Substitutions in a minibinder against a nucleotidyltransferase

The starting design was a 76-residue helical minibinder that sat against a mostly helical patch of a nucleotidyltransferase. All structures and effects on binding described here came from computational prediction, and none was measured at the bench.

Target sequence, possibly a single domain of the protein: MTDDRMYLQDILDRFSRIEVYTKGGKTEFLQSSLIQDGVIRCFEVIGEAVKLLSPELRQTYSDIPWRRIAGFRDVLIHNYAGINLEEVWNVVEYNLPDLKSKIVQILSK

Starting binder: ETPKDALEKLWVWLFSNPKADLPADDAVQDVLEDPGATRGEQAFVVERVFEANRETLGGNPRFRSLVARALEVIAQ

Computed backbone of the complex, before any changes:
């Protein structure tokens, strides 16, 4: 479906943008509300794009945790002030590279 | 703080932690997304999450704090 590829490209572009914003490392991220806000906005776009993907695509690539990605965005919007920013950083550091790689692979087909 | 807020903190930590048992964070997400979830169901899921991760994460202070706080808030 042509719409799915557009949404996947949006997701990939936002993962790449997060990487740019967070290049300065964990300490800079934790100290900069500007970087934090930029990262959150990227996750907003990512989470909305995931919700717009067809059920068929999500089932075909069910090794990607689509539900958790959308849920993470929902929690960030609802409870950002209550969330430990180190845990957001851990998502960027440990989850994002694998997720980005998987999106690249889908788009290469 | 509400049970939802406390559960969200636990869920984010589980999602962000590569050692966490993934089925356990799905169970938390299930109760978070269920508008009919009772406090008993919430407490049961938190206890299951702790037991499923006890060996790997039971000594982790952040994990223990999040579990204890969630159960405390749910009991209020």
């Amino acid at each position: 479906m042509t719409d799915d590829r557009m949404y996947l490209q949006d997701i990939l572009d936002r993962f790449s943008r997060i990487e740019v914003y967070t290049k300065g490392g964990k300490t800079e991220f934790l100290q900069s509300s500007l970087i934090q806000d930029g990262v959150i906005r990227c996750f907003e776009v990512i989470g909305e794009a995931v919700k717009l993907l067809s059920p068929e695509l999500r089932q075909t690539y069910s090794d990607i945790p689509w539900r958790r990605i959308a849920g993470f965005r929902d929690v960030l919007i609802h409870n950002y002030a209550g969330i430990n920013l180190e845990e957001v950083w851990n998502v960027v550091e440990y989850n994002l590279p694998d997720l980005k790689s998987k999106i690249v692979q889908i788009l290469s087909k | 703080e509400t049970p939802k807020d406390a559960l969200e903190k636990l869920w984010v930590w589980l999602f962000s932690n590569p050692k966490a048992d993934l089925p356990a964070d799905d169970a938390v997400q299930d109760v978070l997304e269920d508008p009919g979830a009772t406090r008993g169901e919430q407490a049961f899921v938190v206890e299951r999450v702790f037991e499923a991760n006890r060996e790997t994460l039971g000594g982790n202070p952040r994990f223990r704090s999040l579990v204890a706080r969630a159960l405390e808030v749910i009991a209020q």

Binder helix 1 supplied the hydrophobic center, with W11, V12 and F15 covering the surface around target F72 and V75. At one end of that helix, K4, D5 and E8 met target H78 and N79, and at the other, W13 and S16 lay against target E87, which also formed a salt bridge with binder R62 in helix 4. From helix 2, binder L22, D25 and D26 engaged target R68, while binder Q29, D30 and E33 engaged target R67.

Each mutant was made from, and compared with, the best design up to that point, called the reference. All substitutions were in the binder.

Q29S gave a far lower predicted affinity. The glutamine had rested against target R67 and hydrogen-bonded to its backbone. Serine was probably too short to do the same, but the mutant could not be placed reliably, so its contacts were unknown.

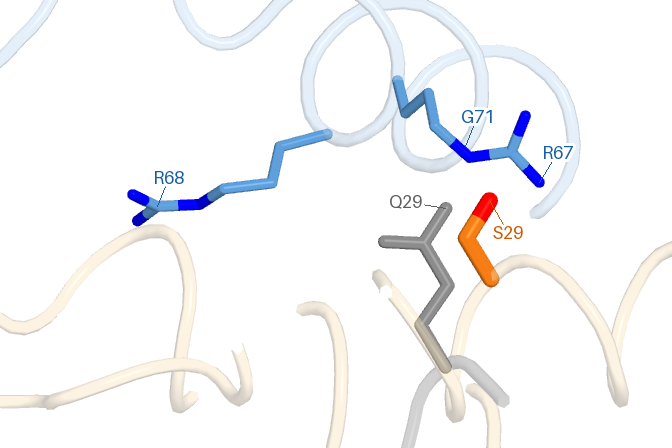
Q29S is shown near target R67, R68 and G71, with the old side chain in gray, the new one in orange and target residues in blue. Only one of the repeated predictions is pictured each time, with dashes for its possible hydrogen bonds; the description keeps to bonds found in a majority of the models.

With K4R/V12S, predicted affinity was also far lower. Binder K4 had touched target H78, and binder V12 had sat against target V75 and I83. No trustworthy binding arrangement emerged for the mutant. A small polar serine would plausibly suit that greasy surface poorly, although V12S was never tested alone.

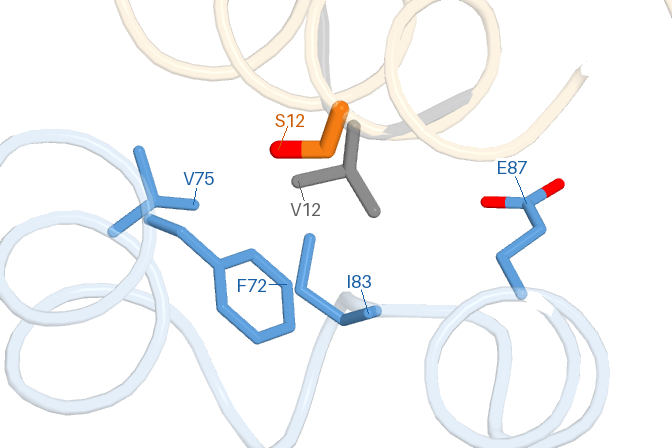
V12S is shown on the earlier design's pose, with target F72, V75, I83 and E87.

W13F made predicted affinity far higher, and this mutant became the reference. Both rings lay against target E87, so the contacts did not explain the gain. The smaller side chain may simply have fitted more easily at this end of helix 1.

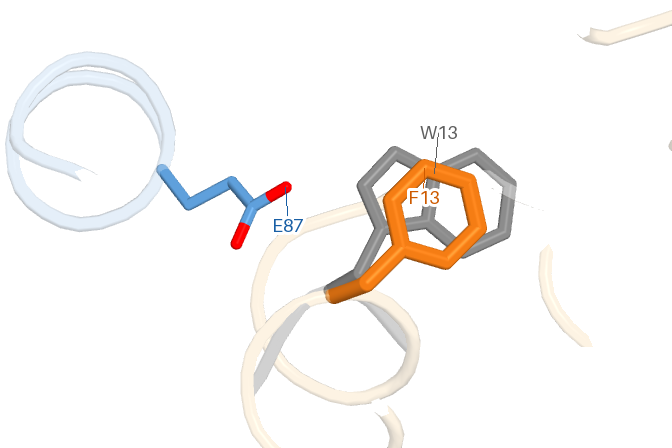
W13F is shown beside target E87.

Predicted affinity was much lower for E8I. The glutamate had hydrogen-bonded to target H78 and N79 while leaning on V75 and H78. Isoleucine touched target V75 and N79, but its side chain could form no hydrogen bonds. Binder K4 also lost target H78, and binder D5 lost its backbone hydrogen bond to target N79, suggesting that E8 held this whole end of the helix in place.

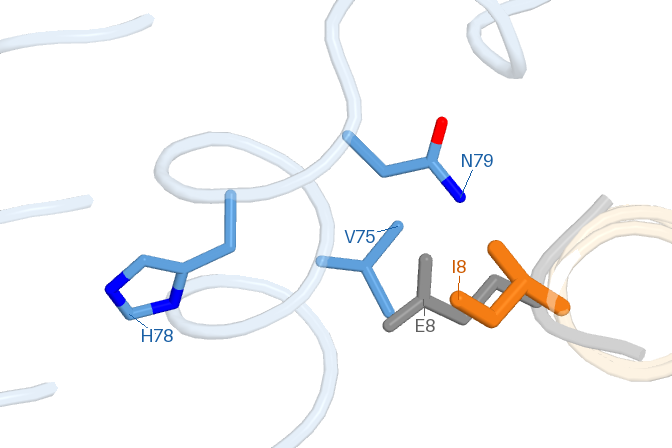
E8I is shown with target V75, H78 and N79.

Q29E lowered predicted affinity. Glutamate stayed against target R67 and formed a salt bridge with it, but the hydrogen bond to that residue's backbone disappeared. Glutamine's amide can donate a hydrogen bond and a carboxylate cannot, which may have mattered more than extra charge on an arginine already paired with binder D30 and E33.

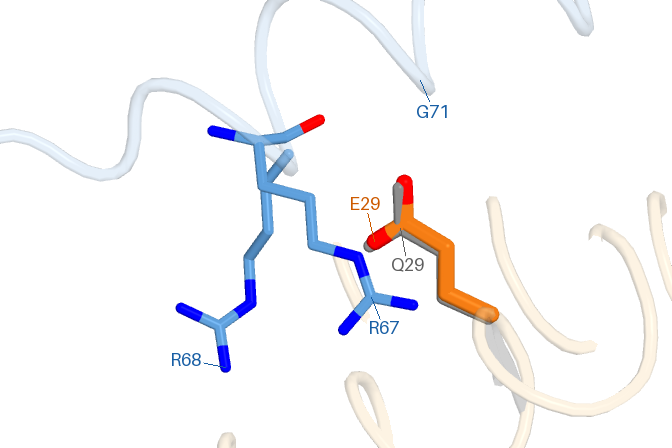
Q29E is shown with target R67, R68 and G71.

The double mutant Q29I/R62Y had a far lower predicted affinity. Isoleucine touched target R67 and R68 without the backbone hydrogen bond, while the tyrosine in helix 4 only grazed target N84 and E87, giving up the salt bridge to E87. Polar interactions vanished on both flanks of the interface, and the cost could not be divided between the substitutions.

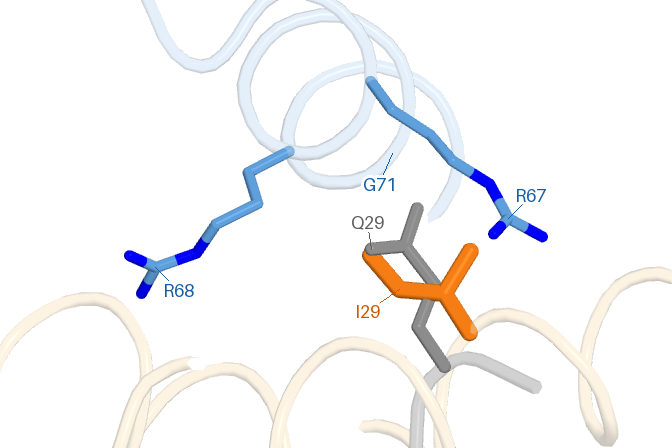
Q29I is shown near target R67, R68 and G71.

For F13L/L22G, predicted affinity was higher, and both substitutions were carried forward. Binder L13 lay against target E87 as the phenylalanine had. In helix 2, G22 kept the backbone hydrogen bond to target R68 but lost the leucine's side-chain contact, and binder D25 lost its close fit and salt bridge with the same arginine. These losses offered no obvious reason for a gain, and this mutant alone could not show which substitution was responsible.

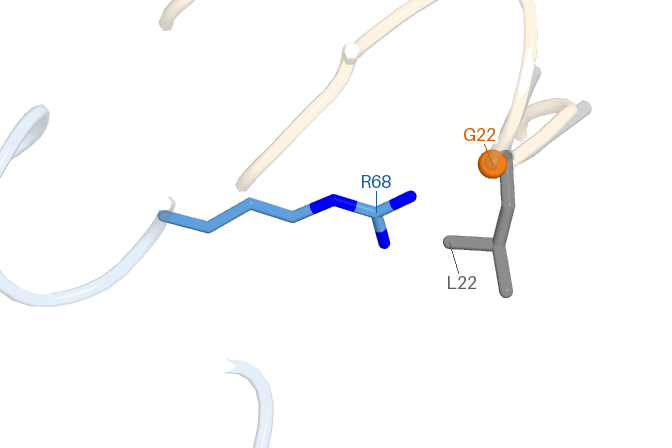
L22G is shown beside target R68.

G22L, which put the leucine back while keeping L13, lowered predicted affinity. The backbone hydrogen bond to target R68 remained, and both the leucine's contact with R68 and the salt bridge from binder D25 returned. Glycine was therefore preferred in this background despite touching less. Perhaps the arrangement of L22 and D25 around the arginine carried a cost of its own.

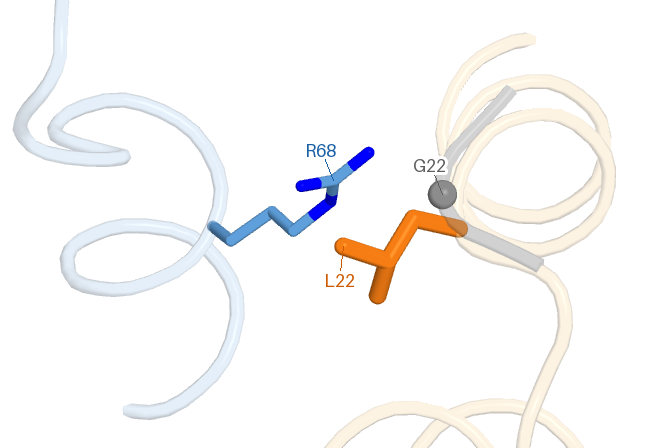
G22L is shown with target R68.

D5E left predicted affinity about the same, so the reference kept D5. The longer side chain added contact with target N79, and the backbone hydrogen bond to that loop residue persisted. An interaction made through the backbone would be expected to tolerate such a conservative change.

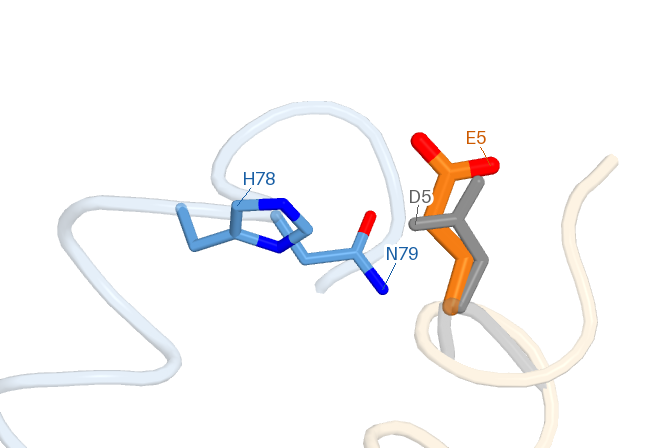
D5E is shown with target H78 and N79.

A lower predicted affinity followed D26W. The aspartate in helix 2 had formed a salt bridge with target R68, whereas tryptophan merely lay against it. Aromatic rings can pair well with arginine, but here the ring apparently did not make up for the lost charge.

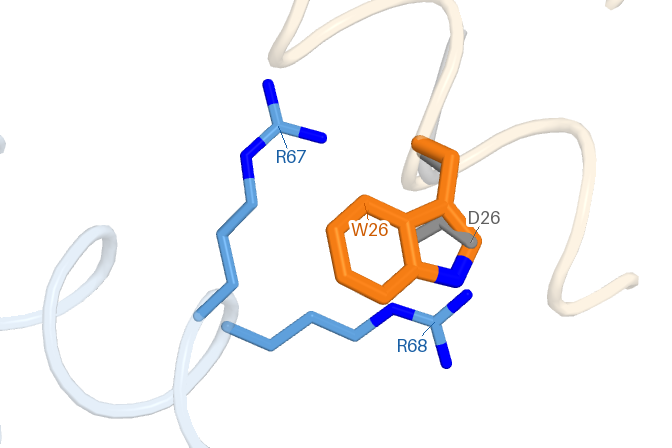
D26W is shown near target R67 and R68.

W11L sent predicted affinity far lower. The tryptophan had spread over target R68, G71, F72 and V75, and leucine only brushed V75. The surroundings shifted too: binder F15 lost target V91, binder P18 lost target Y94, and binder G22 lost its hydrogen bond to target R68. New interactions from binder L14 and D25 to target R68, and from binder F15 to target G71, did not compensate. A glycine leaves a hollow on a helix surface, and the broad indole probably filled the one at target G71 as leucine could not.

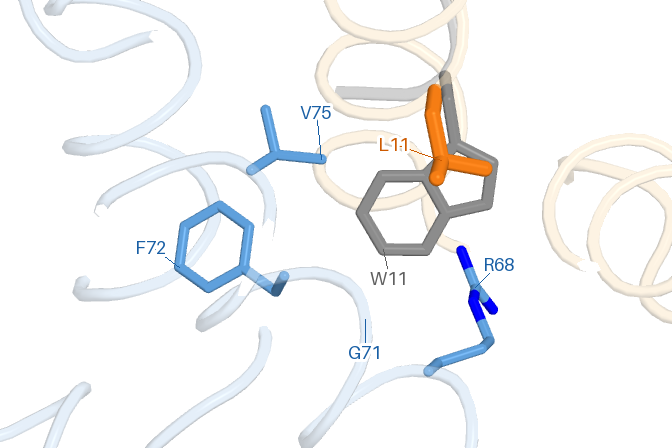
W11L is shown with target R68, G71, F72 and V75.

Predicted affinity came out lower with Q29W. Tryptophan reached across target R67, G71, D74 and V75, and binder D25 regained its contact and salt bridge with target R68. However, the hydrogen bond to the backbone of target R67 was missing, as it had been with glutamate and isoleucine. That well-placed bond seemed to be worth more than a wider footprint.

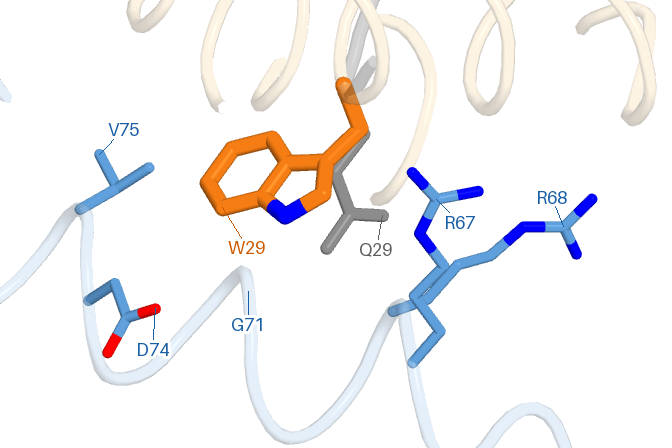
Q29W is shown with target R67, R68, G71, D74 and V75.

D25L produced a higher predicted affinity and joined the reference. The aspartate had been only marginally in contact with target R68, whereas leucine settled against it, although binder W11 lost its contact with target V75. Arginine has a hydrocarbon stretch beneath its charged tip, and leucine plausibly covered this while binder D26 continued to supply the opposite charge.

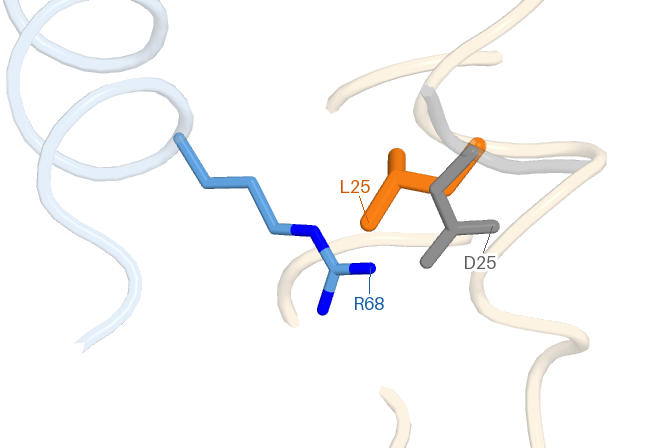
D25L is shown beside target R68.

L13F made no appreciable difference to predicted affinity, and leucine stayed. Either residue rested on target E87. Binder V12 gained contact with target F72, while binder R62 fitted less closely against target E87. The tie suggested that the earlier gain from F13L/L22G owed more to the glycine, in agreement with the reversion at position 22.

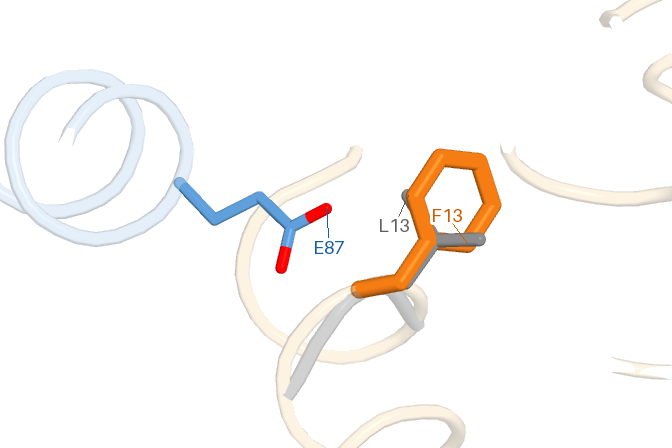
L13F is shown with target E87.

With G22W, predicted affinity was lower. Tryptophan lay against target R68, but the backbone hydrogen bond to that residue was lost. The contacts alone could not establish whether that loss mattered or the large ring was simply awkward to accommodate near binder L25.

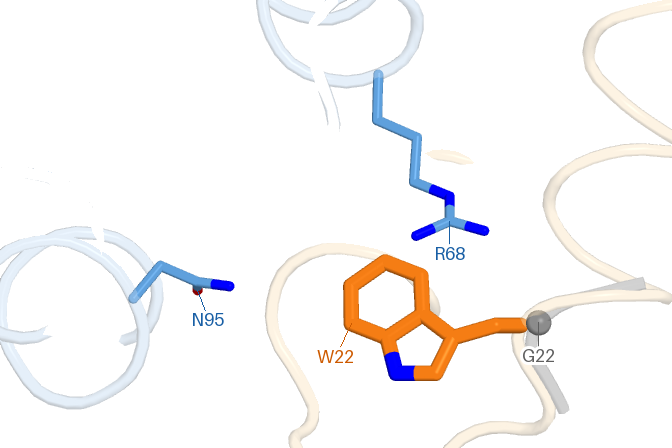
G22W is shown near target R68 and N95.

Predicted affinity was essentially unchanged by E33D, which was not kept. The shorter acid in helix 2 preserved the salt bridge to target R67 and no longer sat close to the like charge of target D74. Binder V12 also picked up target F72. Any repulsion relieved was apparently minor or offset elsewhere.

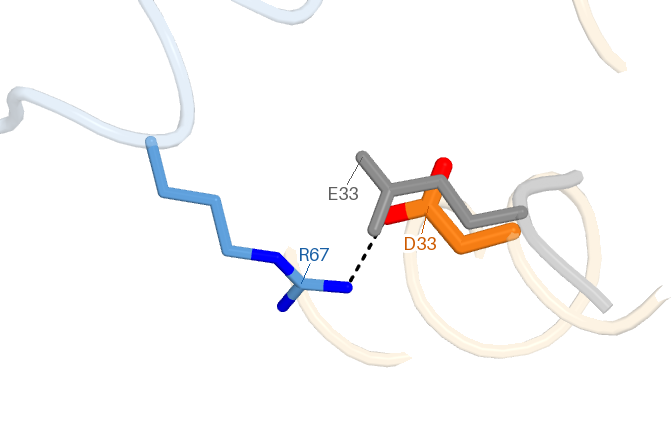
E33D is shown with target R67.

G22L, now made with L25 present, gave about the same predicted affinity, and the reference retained glycine. Leucine exchanged the backbone hydrogen bond for side-chain contact with target R68, and binder V12 again reached target F72. Since the bond could be lost without a clear penalty, bulk became the likelier explanation for G22W. The same G22L substitution had been unfavorable alongside D25, so its effect depended on its neighbor.

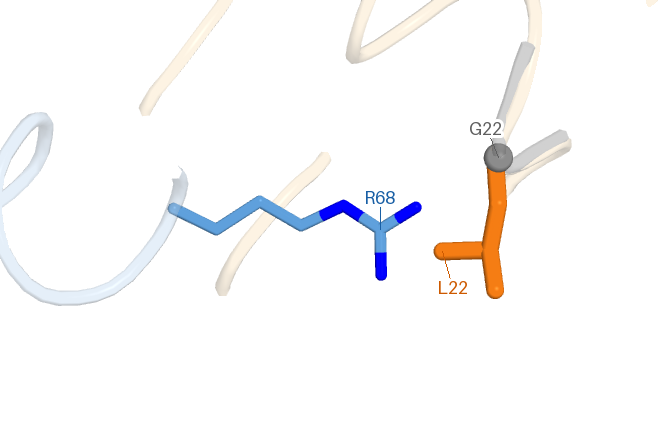
G22L is shown next to target R68.

K4R left predicted affinity level with the reference and was not adopted. Arginine kept the contact with target H78 and added a hydrogen bond to it, without evident benefit. This pointed to V12S as the likely problem in K4R/V12S, though the backgrounds differed.

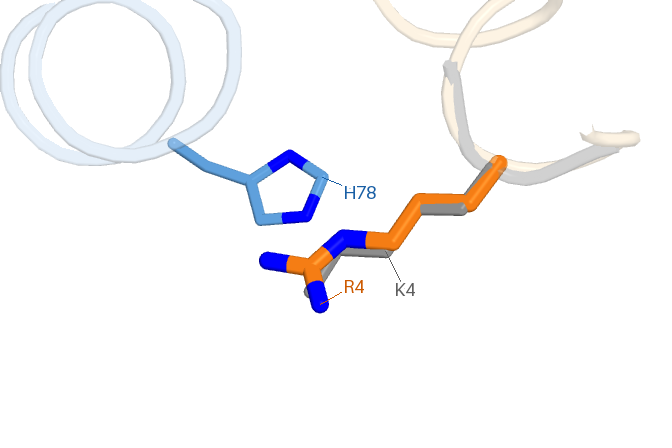
K4R is shown beside target H78.

The best design overall was W13L/L22G/D25L relative to the start, with a far higher predicted affinity and a confidently modelled interface.

Its sequence: ETPKDALEKLWVLLFSNPKADGPALDAVQDVLEDPGATRGEQAFVVERVFEANRETLGGNPRFRSLVARALEVIAQ

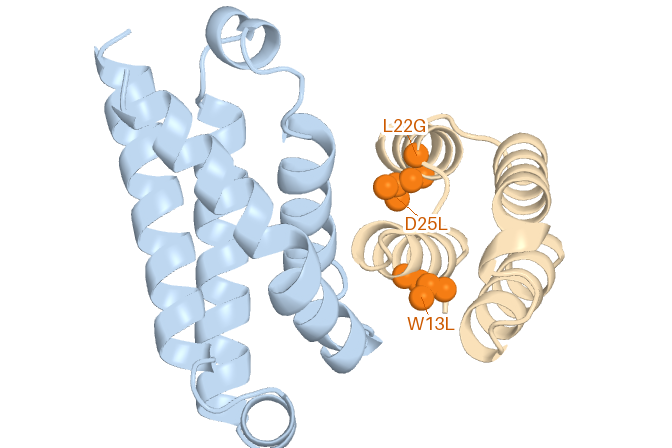
The whole final complex is shown with the target in pale blue, the binder in pale orange and the side chains that differ from the start as orange spheres.

For this target, the predictions favored a hydrophobic center flanked by precisely placed polar groups. The center wanted a broad aromatic at binder position 11, over target G71 and F72, and probably a nonpolar residue at 12, against target V75. Binder F15 shared that surface but was never varied. On the flanks, the predictions favored binder E8 for hydrogen bonds to target H78 and N79, and binder Q29 for its bond to the backbone of target R67. Target R68 was best served by an acid at binder position 26 and leucine at 25, with glycine at 22, or equally leucine once L25 was present. Binder position 13 favored leucine or phenylalanine, and positions 4, 5 and 33 tolerated conservative changes. The salt bridges from binder D30 and R62 were retained but never tested in isolation. The predictions argued against shrinking W11, making position 8 hydrophobic, replacing Q29, or putting tryptophan at 13, 22 or 26.